The site on this short-subunit dehydrogenase posed a problem of mixed chemistry: a binder had to cover helices rich in phenylalanine, leucine and isoleucine while accommodating the lysines and arginines among them. All structures were computed and all outcomes came from comparing predicted interfaces, so nothing was measured.

Target sequence: MKRTEYKTALVTGAASGLGWEFSKILAKNNFNLVLIDINIHKLHEAKKLIERKHTVKVITLVKDLSRPNISEEIFKDINTIDILINNAGFGVFGHFVNTSWKSESKMLDLHIKTTTELTKKALEIMTEQGYGKILNVASMAAFQPGPLMSIYYASKAYILSFSLAIANELKGTGVTVTALCPGQTKTNFQKVVSASSSPNKIKFNMSDAKTVASYGYAALIKGKAIAIPGFLNRFLALLTRFIPRNTVTAIVRKIQEKNRSKIILQK

Starting minibinder: MLEEIFSDESGKYYKFFKKLYQKFLQFLKENADVDIDDDNLAYYLERFDREYPEDMKEFRKIVKEYLKDN

Modelled complex:
Amino acid sequence: MKRTEYKTALVTGAASGLGWEFSKILAKNNFNLVLIDINIHKLHEAKKLIERKHTVKVITLVKDLSRPNISEEIFKDINTIDILINNAGFGVFGHFVNTSWKSESKMLDLHIKTTTELTKKALEIMTEQGYGKILNVASMAAFQPGPLMSIYYASKAYILSFSLAIANELKGTGVTVTALCPGQTKTNFQKVVSASSSPNKIKFNMSDAKTVASYGYAALIKGKAIAIPGFLNRFLALLTRFIPRNTVTAIVRKIQEKNRSKIILQK
Amino acid sequence: MLEEIFSDESGKYYKFFKKLYQKFLQFLKENADVDIDDDNLAYYLERFDREYPEDMKEFRKIVKEYLKDN
Repeated sequence: MKRTEYKTALVTGAASGLGWEFSKILAKNNFNLVLIDINIHKLHEAKKLIERKHTVKVITLVKDLSRPNISEEIFKDINTIDILINNAGFGVFGHFVNTSWKSESKMLDLHIKTTTELTKKALEIMTEQGYGKILNVASMAAFQPGPLMSIYYASKAYILSFSLAIANELKGTGVTVTALCPGQTKTNFQKVVSASSSPNKIKFNMSDAKTVASYGYAALIKGKAIAIPGFLNRFLALLTRFIPRNTVTAIVRKIQEKNRSKIILQK
Repeated sequence: MLEEIFSDESGKYYKFFKKLYQKFLQFLKENADVDIDDDNLAYYLERFDREYPEDMKEFRKIVKEYLKDN
């Protein structure tokens, strides 16, 4: 039986943003979909939109991925898997001593524990199959400490380091893992902030979700271990290695303070 | 992150970064026999750091000045 006739892709955080763009790309490439999101209404809408345009089968799972044993629930009915996109995530902003421990704890459970468990369960299936591809969404945040978003930055560094390590272990197996490190993806609020009339400006970090997802998908299909959309972002990611770490950390603090000011002003 | 330092197109930080970036692109053009990808970019940047020590010294100075001024 040819594997391509029964392709299946699982996407977390599938109902919006980058996860939604991955879901659309996968549908266009004839993957049956398992779409996982916490938002039931957006997830049902996503299923309708995809099934209207494509003949692929779409299964929706409304799940809070920060809950215990959620990876067992997801995989109990999954016997084969060709692609896993670990995209679900969120951030918490503020001085760590003042942030909600409940929110930080959920972020740790989602970004670290559930991402790792979903990866492990998918790899158990994929290595037995002799093929499969996993994309883990990290971030440009993975390359430095992040004052005012300390756990978010640390969790993205975890995802990057973990993904690179297992990508190396999997060489020769037919299974690959790709860490995608996007910069800030354009959102409605960021589109307003970046609406500049300066055509000669060097473009930094501000790619739309469709472009980032297309780049990530191409890297995933090629089996690349790391994907950093945009050459300038790749240059900047590595350039920080030539600055003292305390200096990088102080810079990130000032940038995070400016970003909070921009968010407040736009509301 | 560093992009925020260099976002003011009229400022000295942007002008320096633009020069540094263009030097790096030229260095790649002169020294890379292969297409640059995510796997080999670090190697060429490490070479650039060694082969352009005065530019990299100035880069670190500019970053420190930014922190002092802001």

Below, positions 1 to 70 belong to the four-helix binder, and all higher numbers to the target. Each step was applied to the best design so far, and its mutations were carried forward only if the prediction improved.

The first step paired I5H with I36V. In helix 1, I5 rested against target I251, while the loop residue I36 only grazed F231. Under this variant, interaction with the target was predicted to be disfavoured. H5 lay against K254 and I255 instead, V36 remained marginal, and binder M1, L2 and E4 lost hydrophobic contacts. The more polar histidine may have unsettled the start of helix 1.

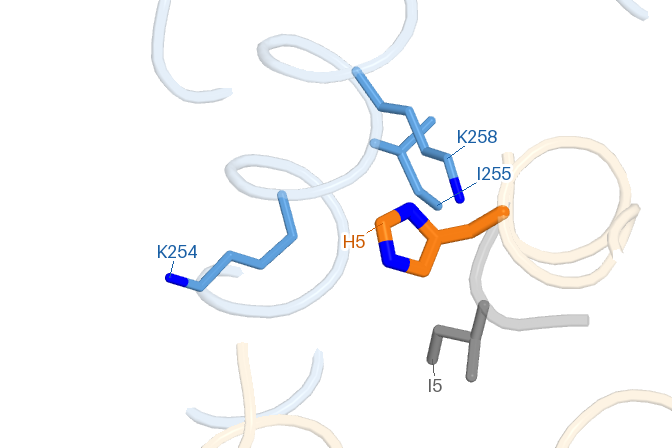
I5H near target K254, I255 and K258, with the old binder laid onto the new pose, the old side chain gray, the new one orange and target residues blue. The close-ups each come from a single predicted structure, whose polar contacts are dashed; a bond that most other predictions lack is treated as absent in the text.

Step 2 combined E3D and L45E. E3 touched target F204, and L45, in helix 3, sat among F235, L238, L239 and F242. Introduced into the binder, the pair lowered predicted affinity. The complex could not be modelled reliably, so the new contacts were unknown. The cost of burying a carboxylate among nonpolar side chains was a plausible cause, although E3D could have contributed.

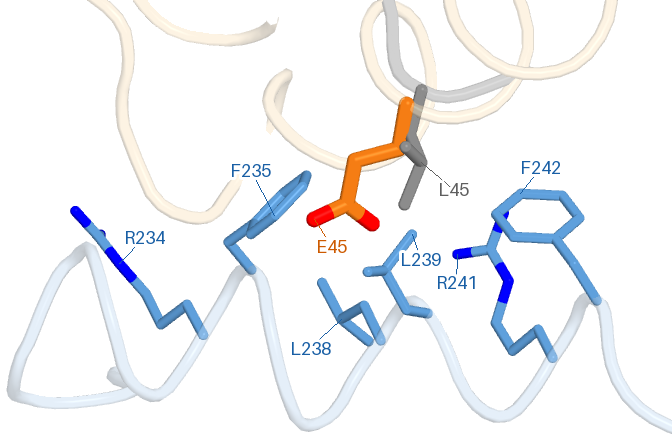
L45E with target F235, L238, L239 and F242.

Step 3 made Y14W and R60L. Y14, in helix 2, brushed target I202, and R60, in helix 4, hydrogen-bonded to the backbone of F242. The computed binding outlook was negative. W14 found no consistent partner, L60 lay against I243 and P244, and binder L20 reached F235. Leucine's side chain cannot donate a hydrogen bond, which may have mattered, but its effect was not separated from that of the tryptophan.

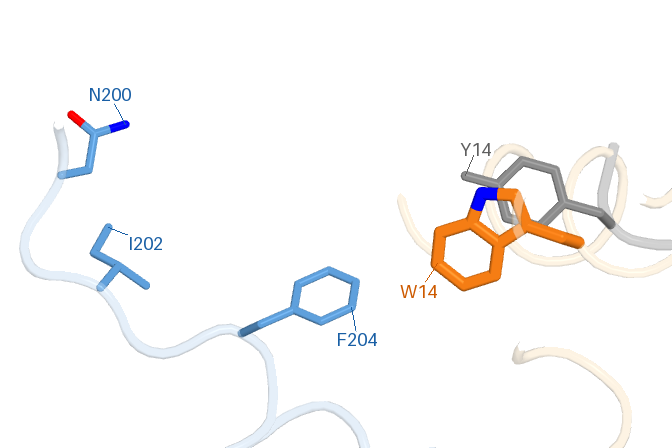
Y14W with target N200, I202 and F204.

Step 4 introduced F6L and E46T. F6 skimmed target F204, while E46 formed a salt bridge with R241 and leaned on F242. The mutations left predicted affinity about the same. L6 and T46 only grazed L236 and F242, respectively, and binder M1 gained T240, V248 and I251. Either the salt bridge was worth little or the gains at M1 offset its loss.

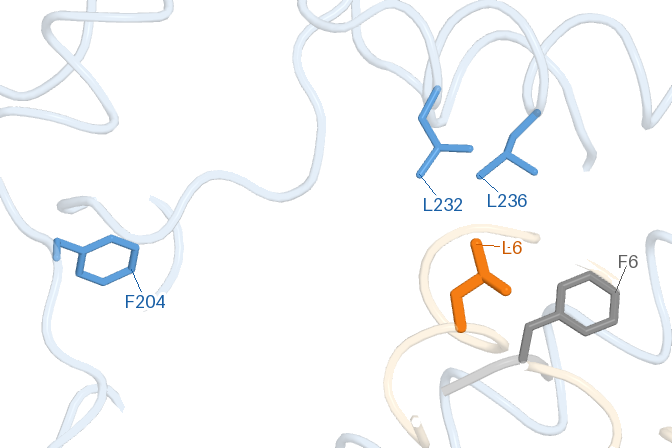
F6L with target F204, L232 and L236.

Step 5 comprised S7Q, Y21F and R60K. S7 had no regular partner, Y21 in helix 2 covered target F231, L232 and F235, and R60 bonded to the F242 backbone. The variant was predicted to bind worse. F21 kept those neighbours and added F189, Q7 brushed K186, and K60 made no hydrogen bond. Loss of that bond or of the tyrosine hydroxyl might have been responsible.

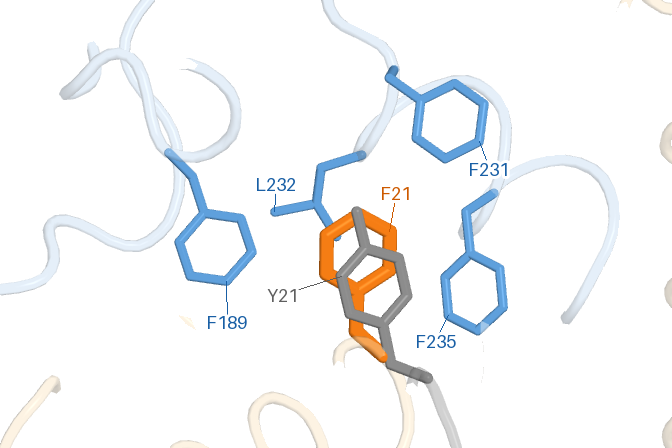
Y21F with target F189, F231, L232 and F235.

Step 6 joined M1L, Y21L and L25Y. The terminal M1 contacted target Q144, Y153, V252 and I255, Y21 covered F231, L232 and F235, and L25 met F231. With these mutations, the modelled interaction was less favourable. L1 lost Y153, L21 lost L232, and Y25 gained no partner despite its size. Reduced coverage of the target was a possible reason, though no single mutation could be blamed.

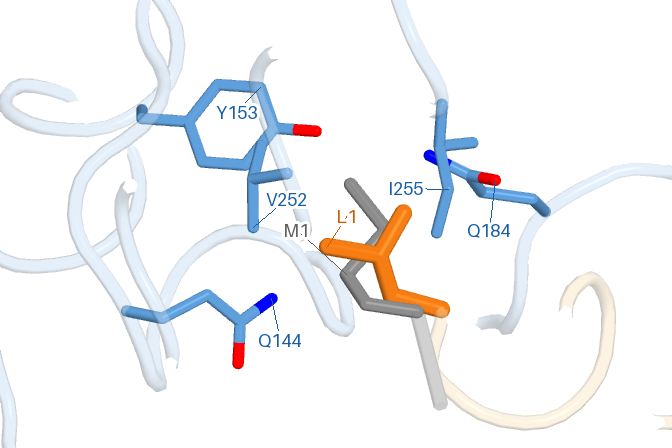
M1L with target Q144, Y153, V252 and I255.

Step 7 paired E9Q with F24N. The loop residue E9 lay against target K201, and F24, in helix 2, against F231 and F235. Together they gave a predicted affinity that was severely compromised. No dependable arrangement of the complex emerged. A small polar amide was probably a poor substitute for a ring between two target phenylalanines, although E9Q also removed a charge beside a lysine.

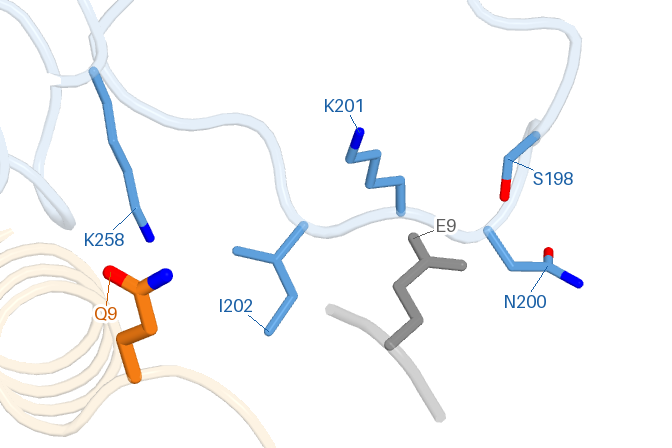
E9Q near target N200, K201 and I202, with the variant laid onto the earlier design's pose.

Step 8 made M1F and R60Q, replacing the methionine beside target Q144, Y153, V252 and I255 and the arginine bonded to the F242 backbone. The predicted binding outlook was neutral, so the starting sequence remained the best design so far. F1 gave up Y153 but added T240, V248 and I251, and Q60 preserved the hydrogen bond. Each replacement apparently supplied much the same chemistry as the original.

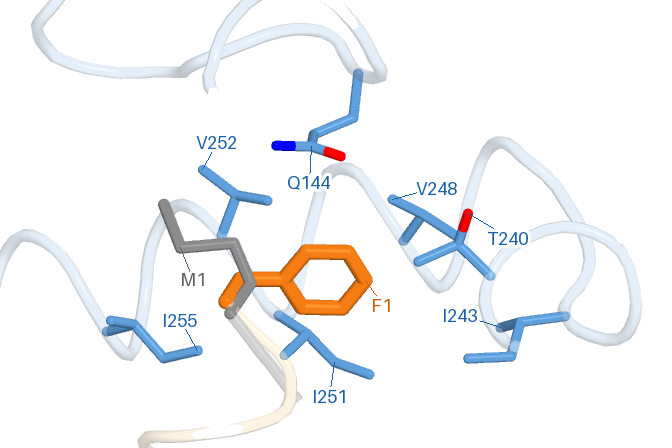
M1F with target Q144, T240, V248, I251, V252 and I255.

Step 9 combined F6Y, L41M and D49S. F6 lay at the fringe of target F204, while in helix 3, L41 contacted F231, R234 and L238, and D49 abutted F242. The mutations boosted predicted affinity and were carried forward. Y6 settled against L232, M41 added F235, and S49 stayed on F242. Flexible methionine may have fitted the hydrophobic surface better, and serine removed a charge beside an aromatic ring, but the credit could not be divided. The gain came despite the loss of the E46 salt bridge and the R60 hydrogen bond.

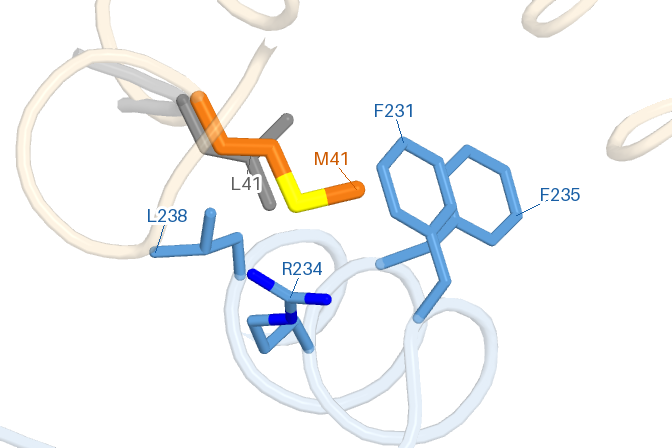
L41M with target F231, R234, F235 and L238.

Step 10 introduced E3D, Y21N and N70Y. E3 now only skimmed target M140, N233 and L236, Y21 still covered F231, L232 and F235, and the terminal N70 hydrogen-bonded to K258 and, through its backbone, to K254. The variant was expected to bind less well. D3 made a backbone hydrogen bond to N205, N21 kept the same neighbours, and Y70 rested on K254 without either earlier bond. Those lost bonds, or the smaller nonpolar surface at position 21, could have explained the decline.

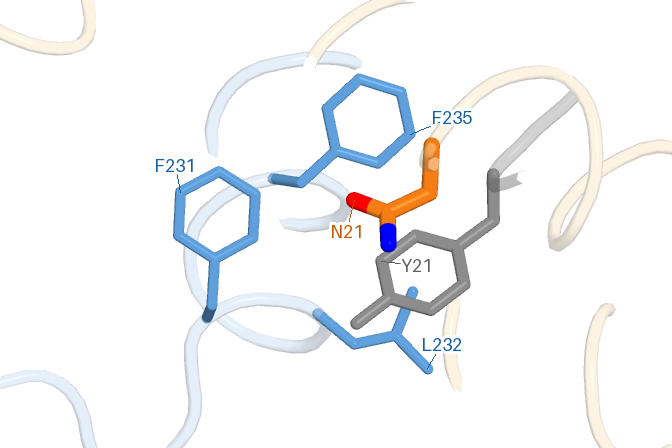
Y21N with target F231, L232 and F235.

Step 11 paired D39E with F59L. D39, in the loop before helix 3, grazed target I226, and F59, in helix 4, pressed against L239 and I243. Under this variant, the predicted interaction was favoured, and both mutations were kept. E39 hydrogen-bonded to the backbone of A225, and L59 retained the phenylalanine's partners. Binder M56 also reached L239, while Y6 and Y14 met I202. Glutamate's extra methylene probably supplied useful reach, and leucine may have let helix 4 sit closer.

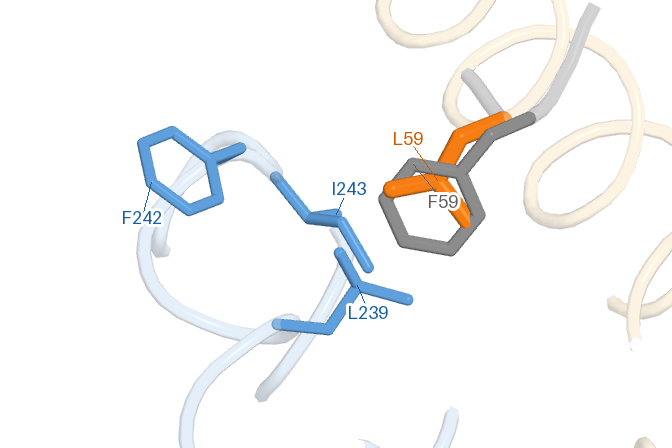
F59L with target L239, F242 and I243.

Step 12 made R60Q and L67I in helix 4. R60 was again bonded to the target F242 backbone and touched P244, while L67 contacted A250, I251 and K254. Once introduced, the pair reduced computed affinity. Q60 kept the bond but lost P244, I67 exchanged K254 for T247, and binder I5 left I251. Because R60Q had been tolerated alongside M1F, the likelier cause was isoleucine, whose branching near the backbone suits helices less well.

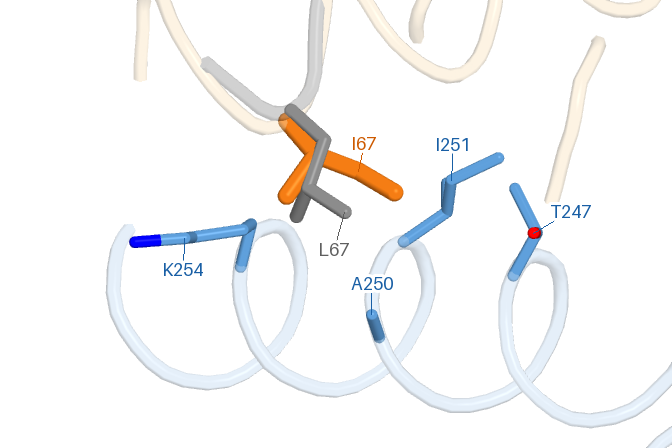
L67I with target T247, A250, I251 and K254.

Step 13 combined I36V and A42D. I36 now rested on target F231, and A42, in helix 3, lay at the edge of L238 and R241. The modelled binding outlook was positive, and the variant became the best design so far. Both positions kept their contacts, which therefore did not explain the gain. Nearby, however, binder D38 gained contact with Y215 and E39 with K224. The loop may have seated better, or the added negative charge may have suited the basic surroundings.

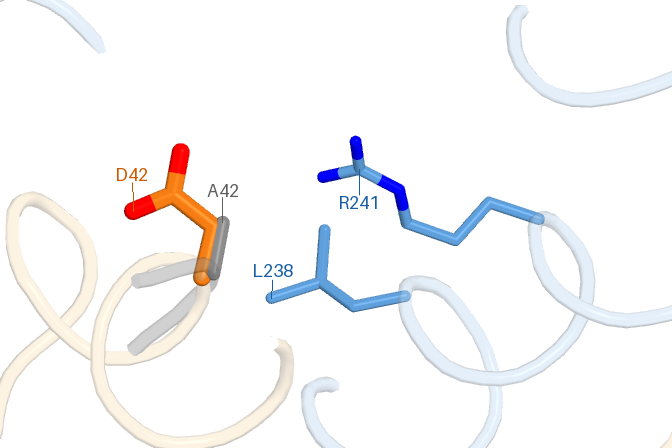
A42D with target L238 and R241.

Step 14 comprised E3Y, Y21F and E39D. E3 touched target N205, Y21 covered F231, L232 and F235, and E39 lay along K224 while bonding to the A225 backbone. The mutations compromised predicted affinity. Y3 added L236, F21 kept its partners, and D39 traded the backbone bond for a salt bridge with K224. Binder D8 and E9 lost their salt bridges to K258 and K262. The polar losses may have outweighed the gains, and the missing Y21 hydroxyl was again a candidate.

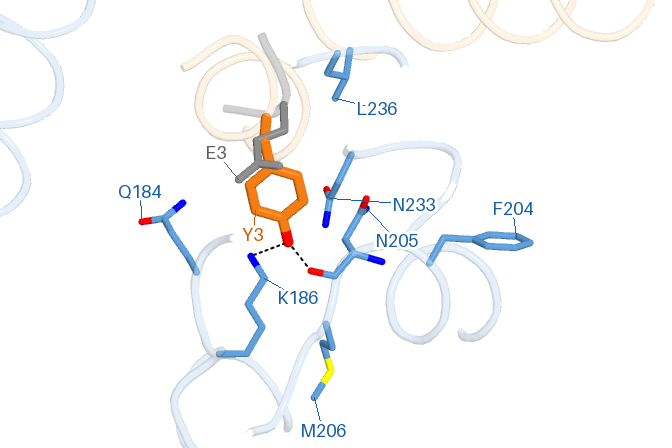
E3Y with target F204, N205, N233 and L236.

Step 15 paired D38N with V63A. The loop residue D38 formed salt bridges with target K224 and R234 and hydrogen bonds with Y215 and the I228 backbone, while V63, in helix 4, contacted I243 and I251. The variant was predicted to bind far worse. The binder shifted, neither new residue held a lasting contact, and M1 lost T240, V248 and I251. Neutralising the aspartate and shrinking the valine may each have removed an anchor.

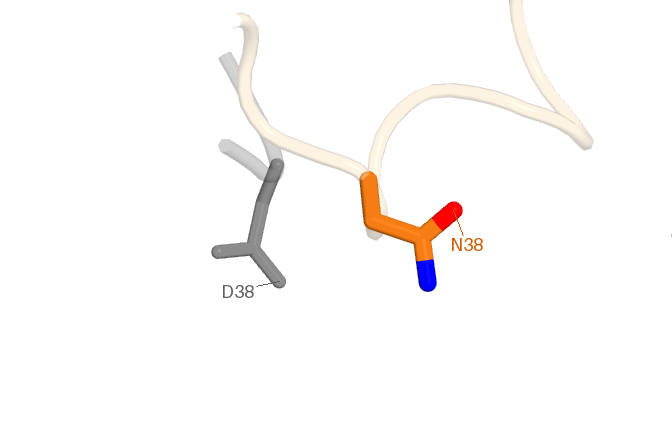
D38N with the old binder laid onto the new pose and no target residue near enough to be drawn.

Step 16 joined M41F, L59F and V63L. M41 contacted target F231, R234, F235 and L238, L59 met L239 and I243, and V63 met I243 and I251. With these mutations, the computed interaction was strongly disfavoured. The larger side chains kept the same partners, but binder L2 lost I243, I5 lost I251, and D8 lost its salt bridge to K258. The combined bulk plausibly crowded helix 1 away from the target.

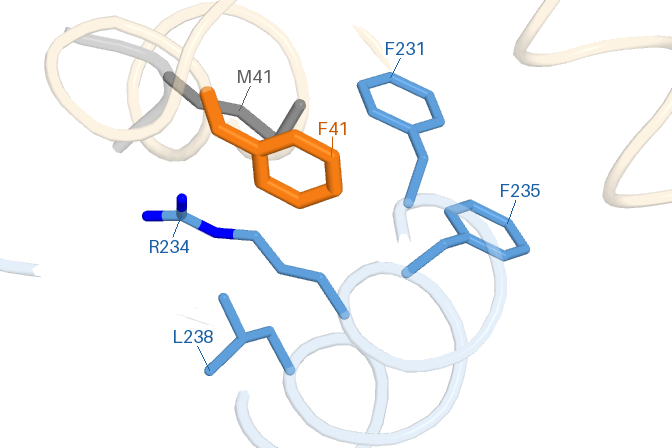
M41F with target F231, R234, F235 and L238.

The best design overall came from step 13 and carried F6Y, I36V, D39E, L41M, A42D, D49S and F59L. It was predicted to bind far better than the start, with a confidently modelled interface.

Final sequence: MLEEIYSDESGKYYKFFKKLYQKFLQFLKENADVDVDDENMDYYLERFSREYPEDMKELRKIVKEYLKDN

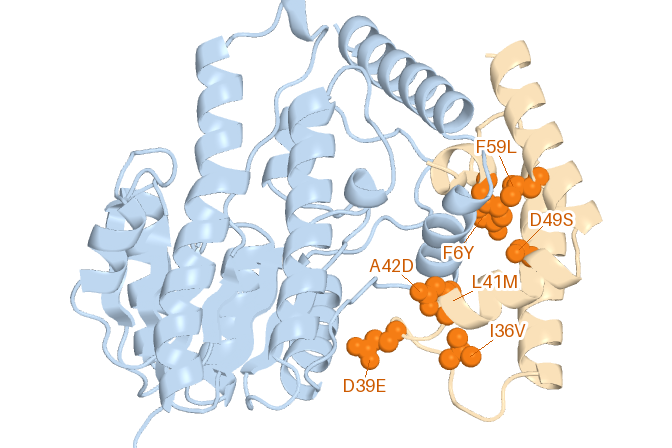
The whole final complex, with the target pale blue, the binder pale orange and side chains that differ from the start as orange spheres.

Taken together, the predictions favoured a broad hydrophobic face with closely matched side chains, although mutations always came in groups and individual roles remained inferences. Binder Y21, F24, M41 and L45 covered the target helix around F231, F235 and L238, with Y6 beside L232. M1, L2, I5, L59, V63 and L67 covered the stretch from L236 to K254. The preferred side chains were tyrosine at 21, an aromatic ring at 24, flexible methionine at 41, leucine at 45, 59 and 67, and compact valine at 63.

Around that face, the predictions favoured acidic residues facing the target's basic rim, especially D38 between K224 and R234, supported by D37 and E39, with D8 and E9 opposite K258 and K262. Hydrogen-bonding residues suited positions 60 and 70. They disfavoured designs that put polar groups at 5, 21, 24 or 45, removed the charge at 38 while shrinking 63, or added bulk at 41, 59 and 63 together.